# Substitutions in a minibinder against barstar

The target is barstar (barnase inhibitor) from Actinomycetes.

Target sequence: MDYLEIFKMARDRPRMLGLDGSFVAAAAFVNGCDAGNSWRLLDGFREWLATGLGDGANLSWQALVVRHSLSGGSPNSPAELVGEGENSVAVARLFELLEEFWEVRQKRSLAGIFAQYTKVFG

Starting binder sequence: SNLTFAELDEDDDEDDDSDDAITRRHIKRLVRKHGKKYSSVTEFARVLQNGKNAPLALYHQFTPGLLRRLAELVA

Structure prediction before any mutation:
């Protein structure tokens, strides 16, 4: 099955996949898909996210997505997401970033992603 | 059974552009950057797999996919 179609379903019809709208559930689902794809689905994602911020080389991809999703210096991690509103924004951003990421990885390759990460963080 | 940091660079083909080779080189870079305080690459891998004795930031940088490949390197 095409992973792009699964993630569109997760975004648009989360209840069909047992997802409750929380960021924690959506992130766990993405991790499960990665596991089912020999752990190759997310290769370079964390690195690309950190490079885009210019910061956060020590953070999980989940924390990096939250930092990409909301402004004002808060929330900075999944544990800081408060209520359905913040969770909904973070979930929408997660699936937007994944779609963008896979286009970037296809076009620039892992080599380009890793090279830029090393350039920024050393 | 016990991969040293000196042995980490053996058999590395810098001209191999496959995703597996590129990823393996990235893993080796992270291992050299973060693992040298441990007695060997194998010991570092064991610490990461165990989870109890490594800083949380290392687990974030060695994602499940990278940890699986590190385990293959030290097997």

All structures here are computer models, and their effects on binding are predicted, not measured.

## Helix 2 and the target's aromatic patch

With the starting binder as the template, what happens on changing Ile22 to Phe and Ala57 to Tyr?

Result: The pair is predicted to impair binding. Binder Ile22, in helix 2, rests against the target's hydrophobic Leu110, Ala111 and Phe114, while binder Ala57, in helix 4, grazes target Asn58. The candidate cannot be placed reliably on the target. Either ring may be too bulky, but their effects cannot be separated.

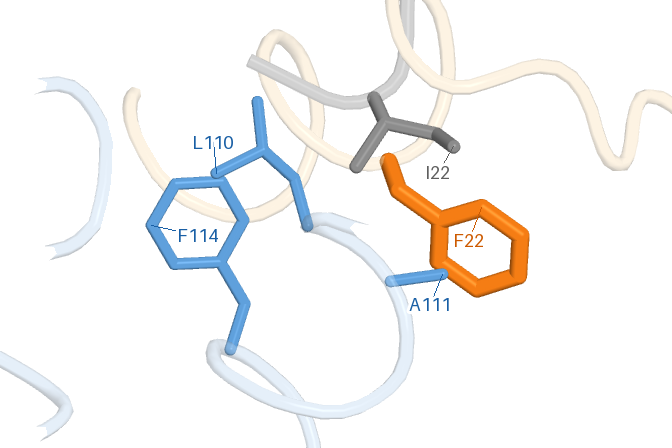
Ile22 to Phe, with the old side chain in gray, the new one in orange, and target Leu110, Ala111 and Phe114 in blue. In every panel, a dashed line is a polar contact in that particular model; the text counts only contacts that most of the models share.

How does His26 to Arg, a turn further along helix 2, fare?

Result: Predicted affinity is far lower. His26 hydrogen-bonds to target Glu47 and lies against Glu47, Phe114 and Tyr117, whereas the arginine candidate has no dependable bound arrangement. Arginine could in principle pair with glutamate, so the loss suggests that the fit of histidine's compact ring matters here.

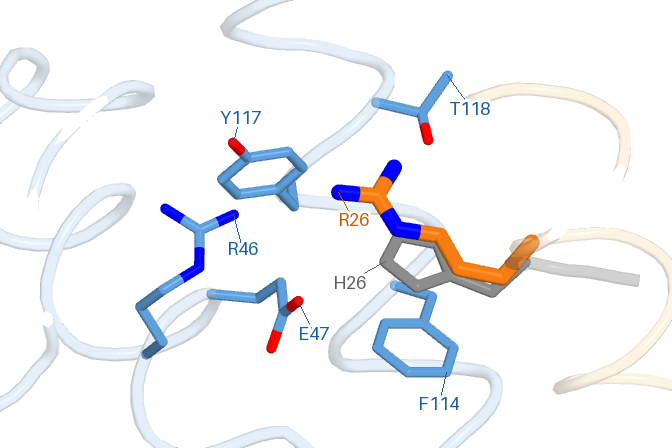
His26 to Arg, with target Arg46, Glu47, Phe114, Tyr117 and Thr118.

## Around target Trp39, Arg40 and Arg46

What does Gln61 to Ser do in the binder loop between helices 4 and 5?

Result: It is predicted to impair binding. Gln61 packs against target Arg46, Ala57 and Asn58, which serine only brushes. The shorter side chain probably gives up packing and offers nothing in return.

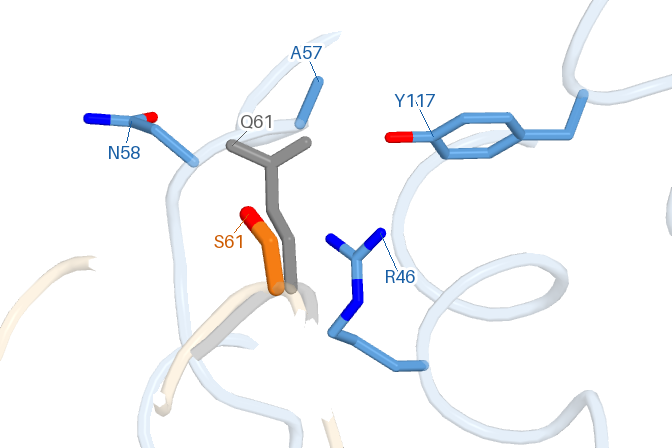
Gln61 to Ser, with target Arg46, Ala57, Asn58 and Tyr117.

What follows from Gly65 to Phe in the binder's helix 5?

Result: The substitution is predicted to impair binding severely. Gly65 just reaches target Trp39, and with phenylalanine the model finds no convincing complex. Having no side chain, glycine may let the helix approach more closely than a ring allows.

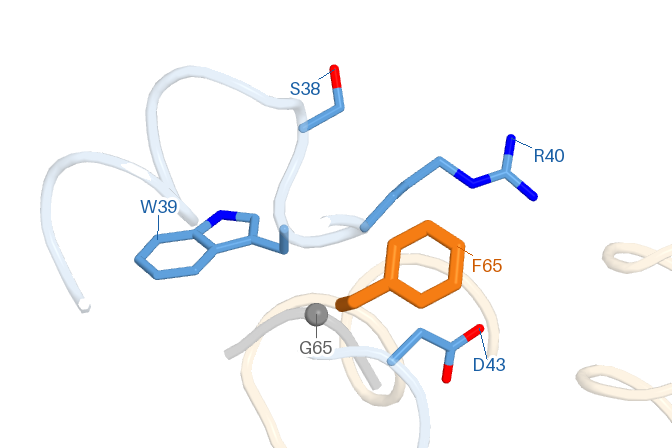
Gly65 to Phe, with target Ser38, Trp39, Arg40 and Asp43.

And Pro64 to Tyr, at the neighboring binder position?

Result: Predicted affinity is about the same, so the template keeps proline. Both residues lean on target Trp39. Binder Lys33 and Thr63 gain packing against target Gly122 and Arg46, respectively, and binder Arg68 no longer sits near the like charge of target Arg40, all without net benefit. Position 64 appears to have room for an aromatic ring.

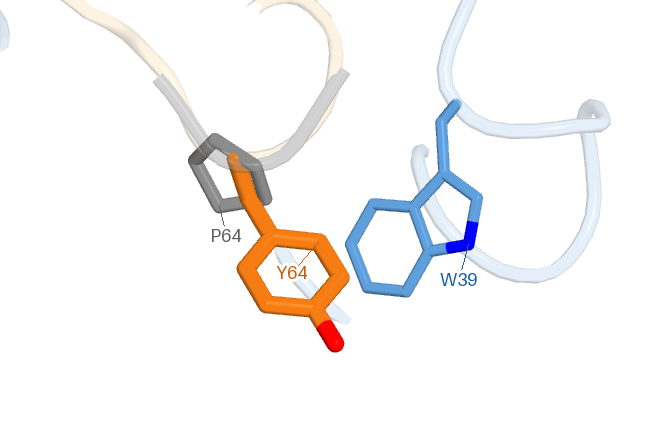
Pro64 to Tyr, with target Trp39.

What is the effect of Arg69 to Tyr, further along helix 5?

Result: Predicted binding is essentially unchanged, and the substitution is not retained. Arg69 forms a salt bridge with target Asp43 but also lies near the positively charged target Arg40. Tyrosine exchanges both for packing against target Leu110. Elsewhere, binder Ile22 gains target Ala115, while binder His60 and Gln61 lose packing against target Leu59 and Ala57, respectively. The gains and losses may balance.

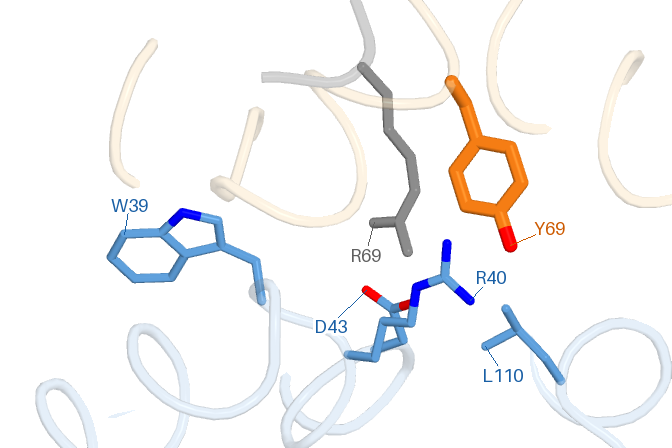
Arg69 to Tyr, with target Trp39, Arg40, Asp43 and Leu110.

How does a candidate combining Asp20 to Pro with Ala57 to Ile compare?

Result: Its predicted affinity is much lower. In the template, Asp20 forms a salt bridge with target Arg40, and binder Ala57 lightly contacts target Asn58. The candidate's placement is uncertain. Proline removes the charge and may distort helix 2, while branched isoleucine may crowd helix 4. Neither substitution is tested alone.

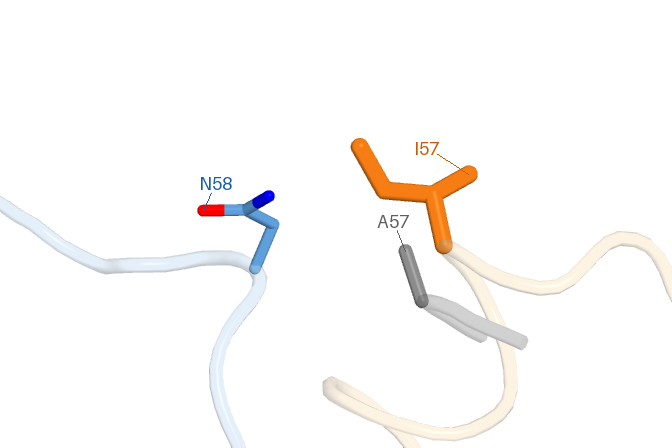
Ala57 to Ile near target Asn58, with the candidate laid onto the template's pose.

What happens with Arg69 to Val in the binder?

Result: Predicted affinity holds level, and the template stays. Valine makes no lasting target contact, giving up both the attraction to target Asp43 and the proximity to target Arg40. As with tyrosine, this suggests that nearby repulsion offsets much of the salt bridge's value.

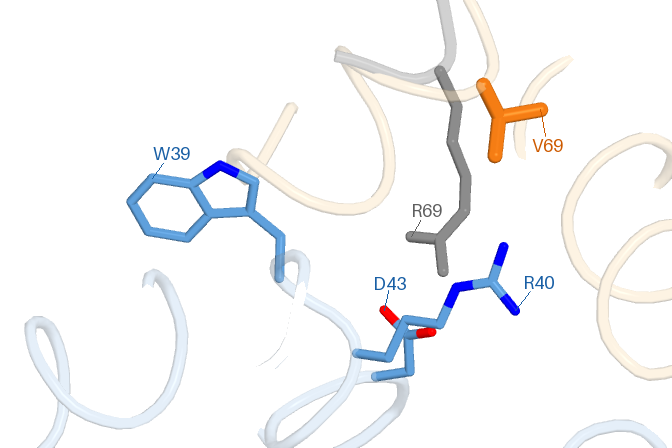
Arg69 to Val, with target Trp39, Arg40 and Asp43.

## Helix 2 and the target's C-terminus

What does Arg29 to Ala do in the binder's helix 2?

Result: It leaves predicted binding about the same. Arg29 packs against target Thr118 and hydrogen-bonds to it and to the backbone of target Gly122. Alanine has no persistent target contact. Arginine's hydrogen bonds may be worth little because water can satisfy the same groups.

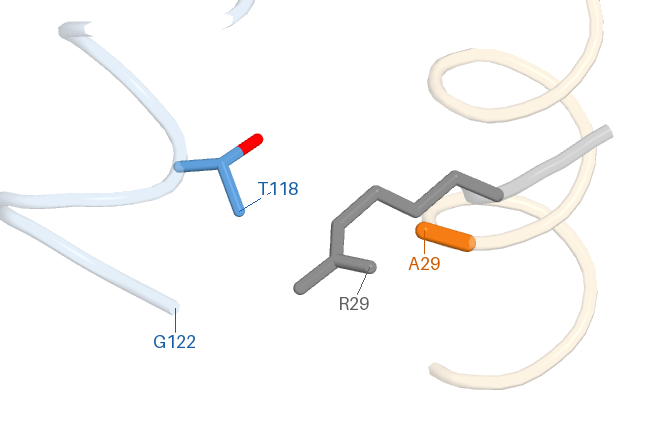
Arg29 to Ala, with target Thr118 and Gly122.

How does Arg29 to Asn, with its short polar side chain, compare with the template?

Result: There is no clear change in predicted affinity. Asparagine only skims target Thr118 and, despite its amide group, reproduces none of arginine's hydrogen bonds to the target.

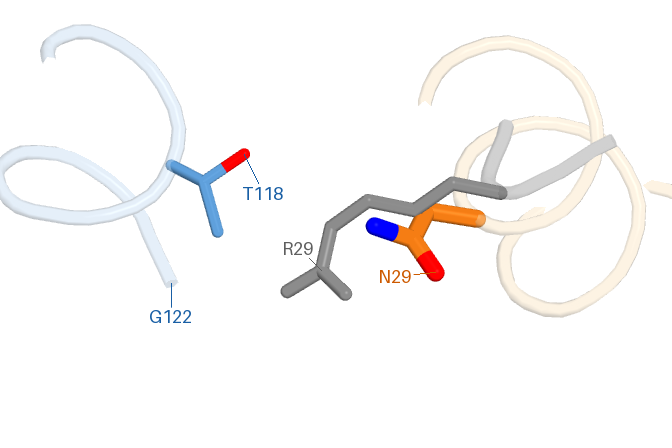
Arg29 to Asn, with target Thr118 and Gly122.

What about the hydrophobic substitution Arg29 to Leu?

Result: Predicted binding is again comparable. Leucine makes only glancing contact with target Thr118 and loses the link to Gly122. There seems to be no pocket here to reward a nonpolar side chain.

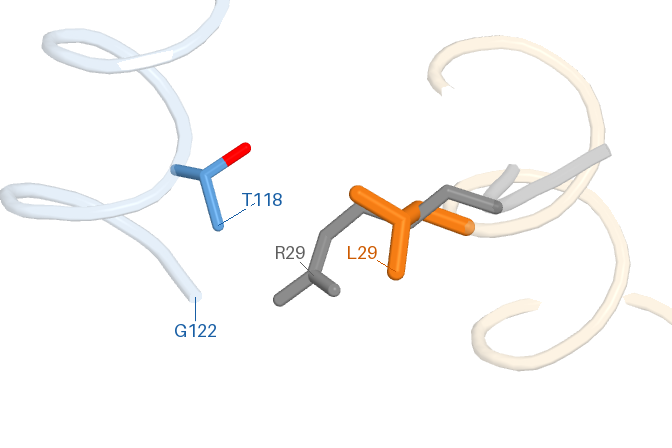
Arg29 to Leu, with target Thr118 and Gly122.

And Arg29 to Ser, which supplies a hydroxyl group?

Result: Predicted affinity hardly moves. Serine does not consistently reach the target. With small, polar and hydrophobic replacements all tolerated, arginine's contacts appear dispensable. None of these candidates displaces the template, so Arg29 stays.

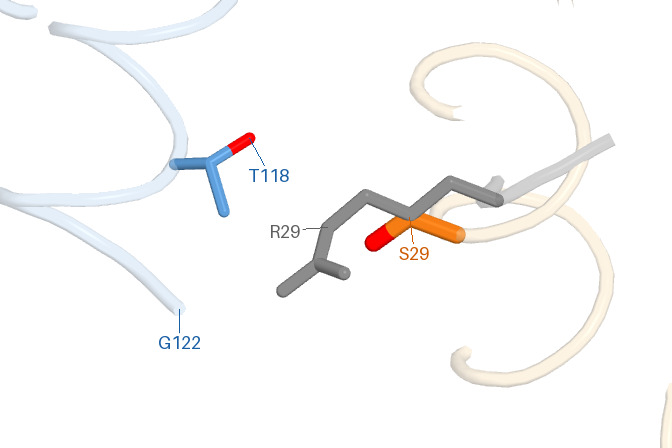
Arg29 to Ser, with target Thr118 and Gly122.

## Helices 4 and 5 and the loop between them

What follows from Leu58 to Val in the binder's helix 4?

Result: This substitution is predicted to improve binding, and the candidate becomes the template. Neither residue is in sustained contact with the target, so the contacts do not explain the gain. The smaller, branched side chain might alter how the helix sits within the binder.

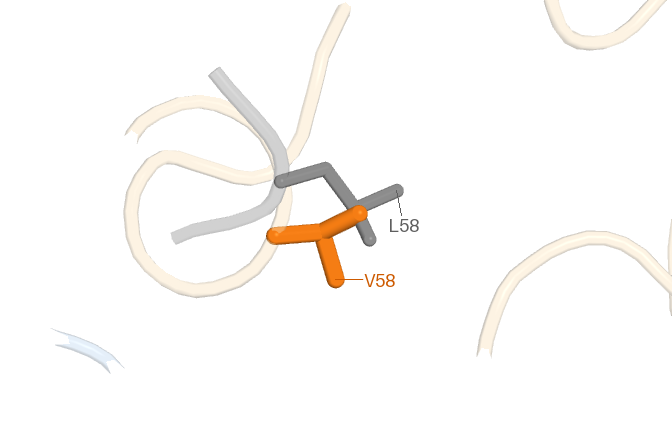
Leu58 to Val, with no target residue close enough to be drawn.

On this template, what does Tyr59 to Arg do?

Result: Predicted affinity is higher, and Arg59 joins Val58 in the template. Neither tyrosine nor arginine engages the target steadily, but binder Arg69 gains a hydrogen bond to the backbone of target Trp39. The benefit may therefore be indirect.

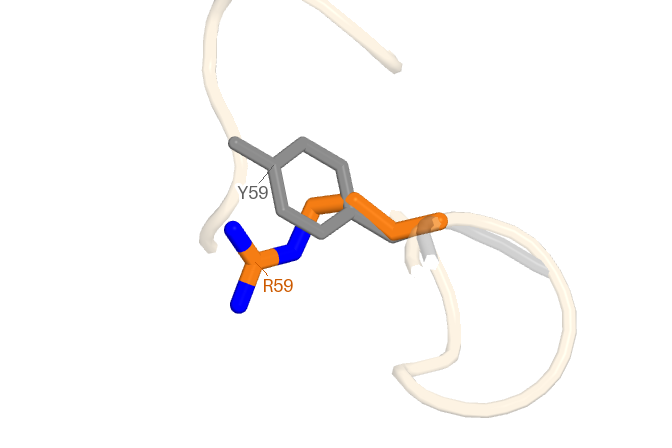
Tyr59 to Arg, with no target residue near enough to be shown.

How do Gly65 to Phe and Arg69 to His fare together in helix 5?

Result: They are predicted to impair binding greatly. The template has Gly65 at the edge of target Trp39, and Arg69 bonded to that residue's backbone and to target Asp43. No trustworthy complex emerges for the candidate. Gly65 to Phe alone has a similar effect on the starting binder, making it the likelier cause, and the role of histidine remains unknown.

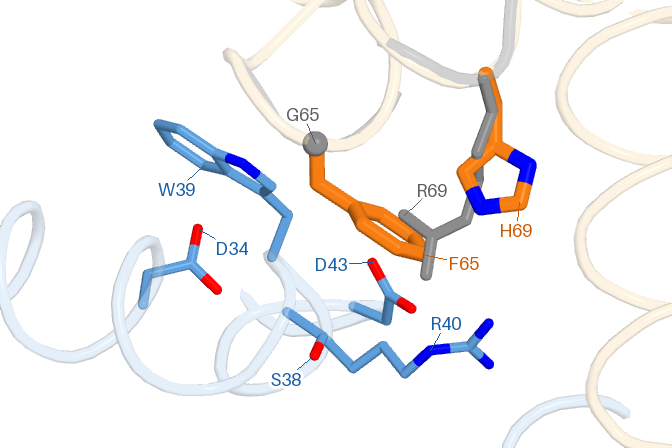
Gly65 to Phe and Arg69 to His, laid onto the template's pose, with target Asp34, Ser38, Trp39, Arg40 and Asp43.

What happens when Gln61 to Gly in the binder loop accompanies Arg68 to Lys in helix 5?

Result: Predicted affinity is far higher, and both substitutions enter the template. Where glutamine packs against target Arg46, Ala57 and Asn58, glycine merely brushes target Arg46, Glu47 and Ala57. Lys68 rests on target Trp39, as Arg68 does in the preceding template.

The neighboring contacts also rearrange. Binder Val58 takes over from His60 in packing against target Leu59 and Ser60, and binder Thr63 settles against target Arg46. Glycine's backbone freedom may let the loop seat differently, although neither substitution can be credited alone.

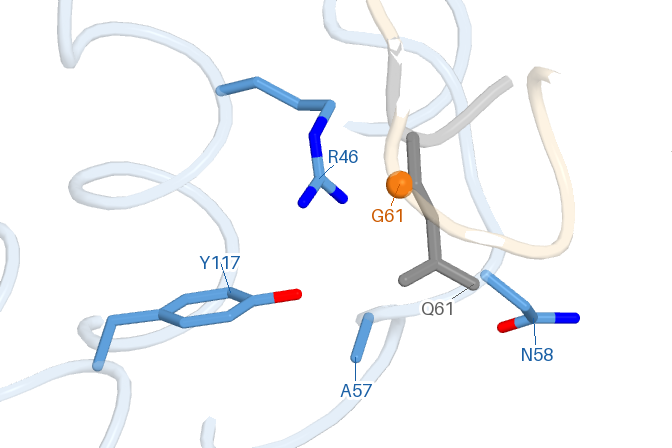
Gln61 to Gly, with target Arg46, Ala57, Asn58 and Tyr117.

What is the effect of Gly65 to Trp on this template?

Result: The substitution is predicted to impair binding sharply. Glycine's light contact with target Trp39 gives way to a backbone hydrogen bond with target Asp43 and packing against target Leu110, Ala111 and Phe114. However, the binder now sits differently, with tryptophan on the patch that Ile22 occupies in the template. As with phenylalanine, bulk at position 65 seems incompatible with the original arrangement.

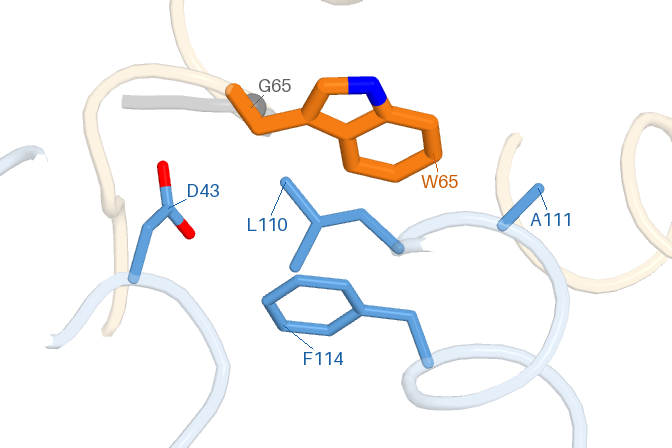
Gly65 to Trp, with the old binder laid onto the new pose beside target Asp43, Leu110, Ala111 and Phe114.

How does Gly61 to Asn in the binder loop compare?

Result: Predicted affinity is lower, so glycine stays. Asparagine hydrogen-bonds to target Arg46 and packs against it, and binder Ala57 meets target Asn58. Yet binder His60 reclaims target Leu59 and Ser60 from Val58, and binder Thr63 loses its packing against Arg46. Since Lys68 is unchanged, this supports a role for glycine itself, perhaps in permitting a loop arrangement worth more than the added hydrogen bond.

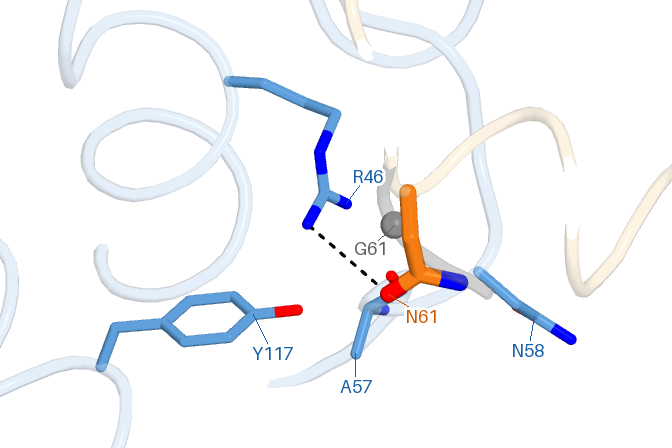
Gly61 to Asn, with target Arg46, Ala57, Asn58 and Tyr117.

What does Arg59 to Lys do in the binder's helix 4?

Result: Predicted binding is much the same, and the template keeps arginine. Both side chains are positively charged, and both only graze target Ala57 and Asn58. Arginine's particular shape does not appear essential.

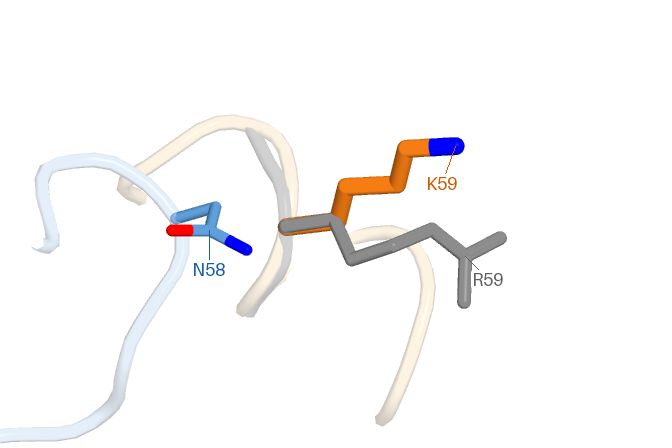
Arg59 to Lys, with target Asn58.

## The interface as a whole

The best design carries Leu58 to Val, Tyr59 to Arg, Gln61 to Gly and Arg68 to Lys. Its predicted affinity is far higher than that of the starting binder, and its interface is modelled with confidence.

Final binder sequence: SNLTFAELDEDDDEDDDSDDAITRRHIKRLVRKHGKKYSSVTEFARVLQNGKNAPLAVRHGFTPGLLKRLAELVA

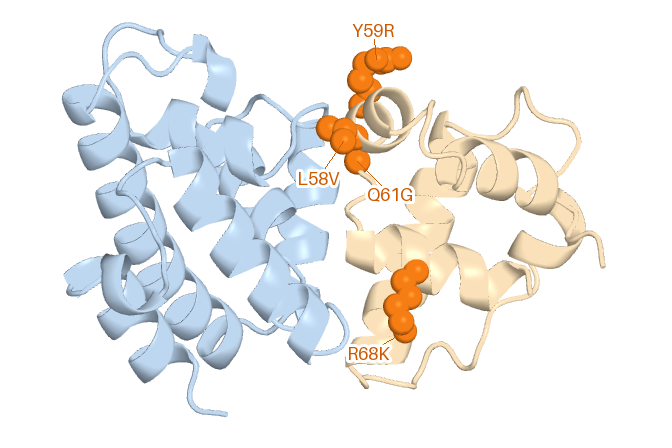
The whole final complex, with the target in pale blue, the binder in pale orange and the side chains that differ from the start as orange spheres.

On the binder's helix 2, the predictions favor histidine at position 26, offering a flat ring to target Phe114 and Tyr117 and a hydrogen bond to Glu47. They also support an aliphatic residue at 22 against target Leu110, Ala111 and Phe114, and an acidic one at 20 facing target Arg40, although both positions are changed only in paired substitutions.

Across helices 4 and 5, they favor valine at 58 against target Leu59 and Ser60, arginine or lysine at 59, and glycine at 61, with binder Thr63 meeting target Arg46. Around target Trp39, the favored binder has proline or tyrosine at 64, glycine at 65 and lysine at 68, whose separate contribution is unknown. Binder positions 29 and 69 tolerate varied side chains despite their polar contacts.

The predictions argue against large rings at binder position 65, arginine at 26, and serine or asparagine at 61. Less certainly, they also discourage proline at 20, phenylalanine at 22 and bulky residues at 57.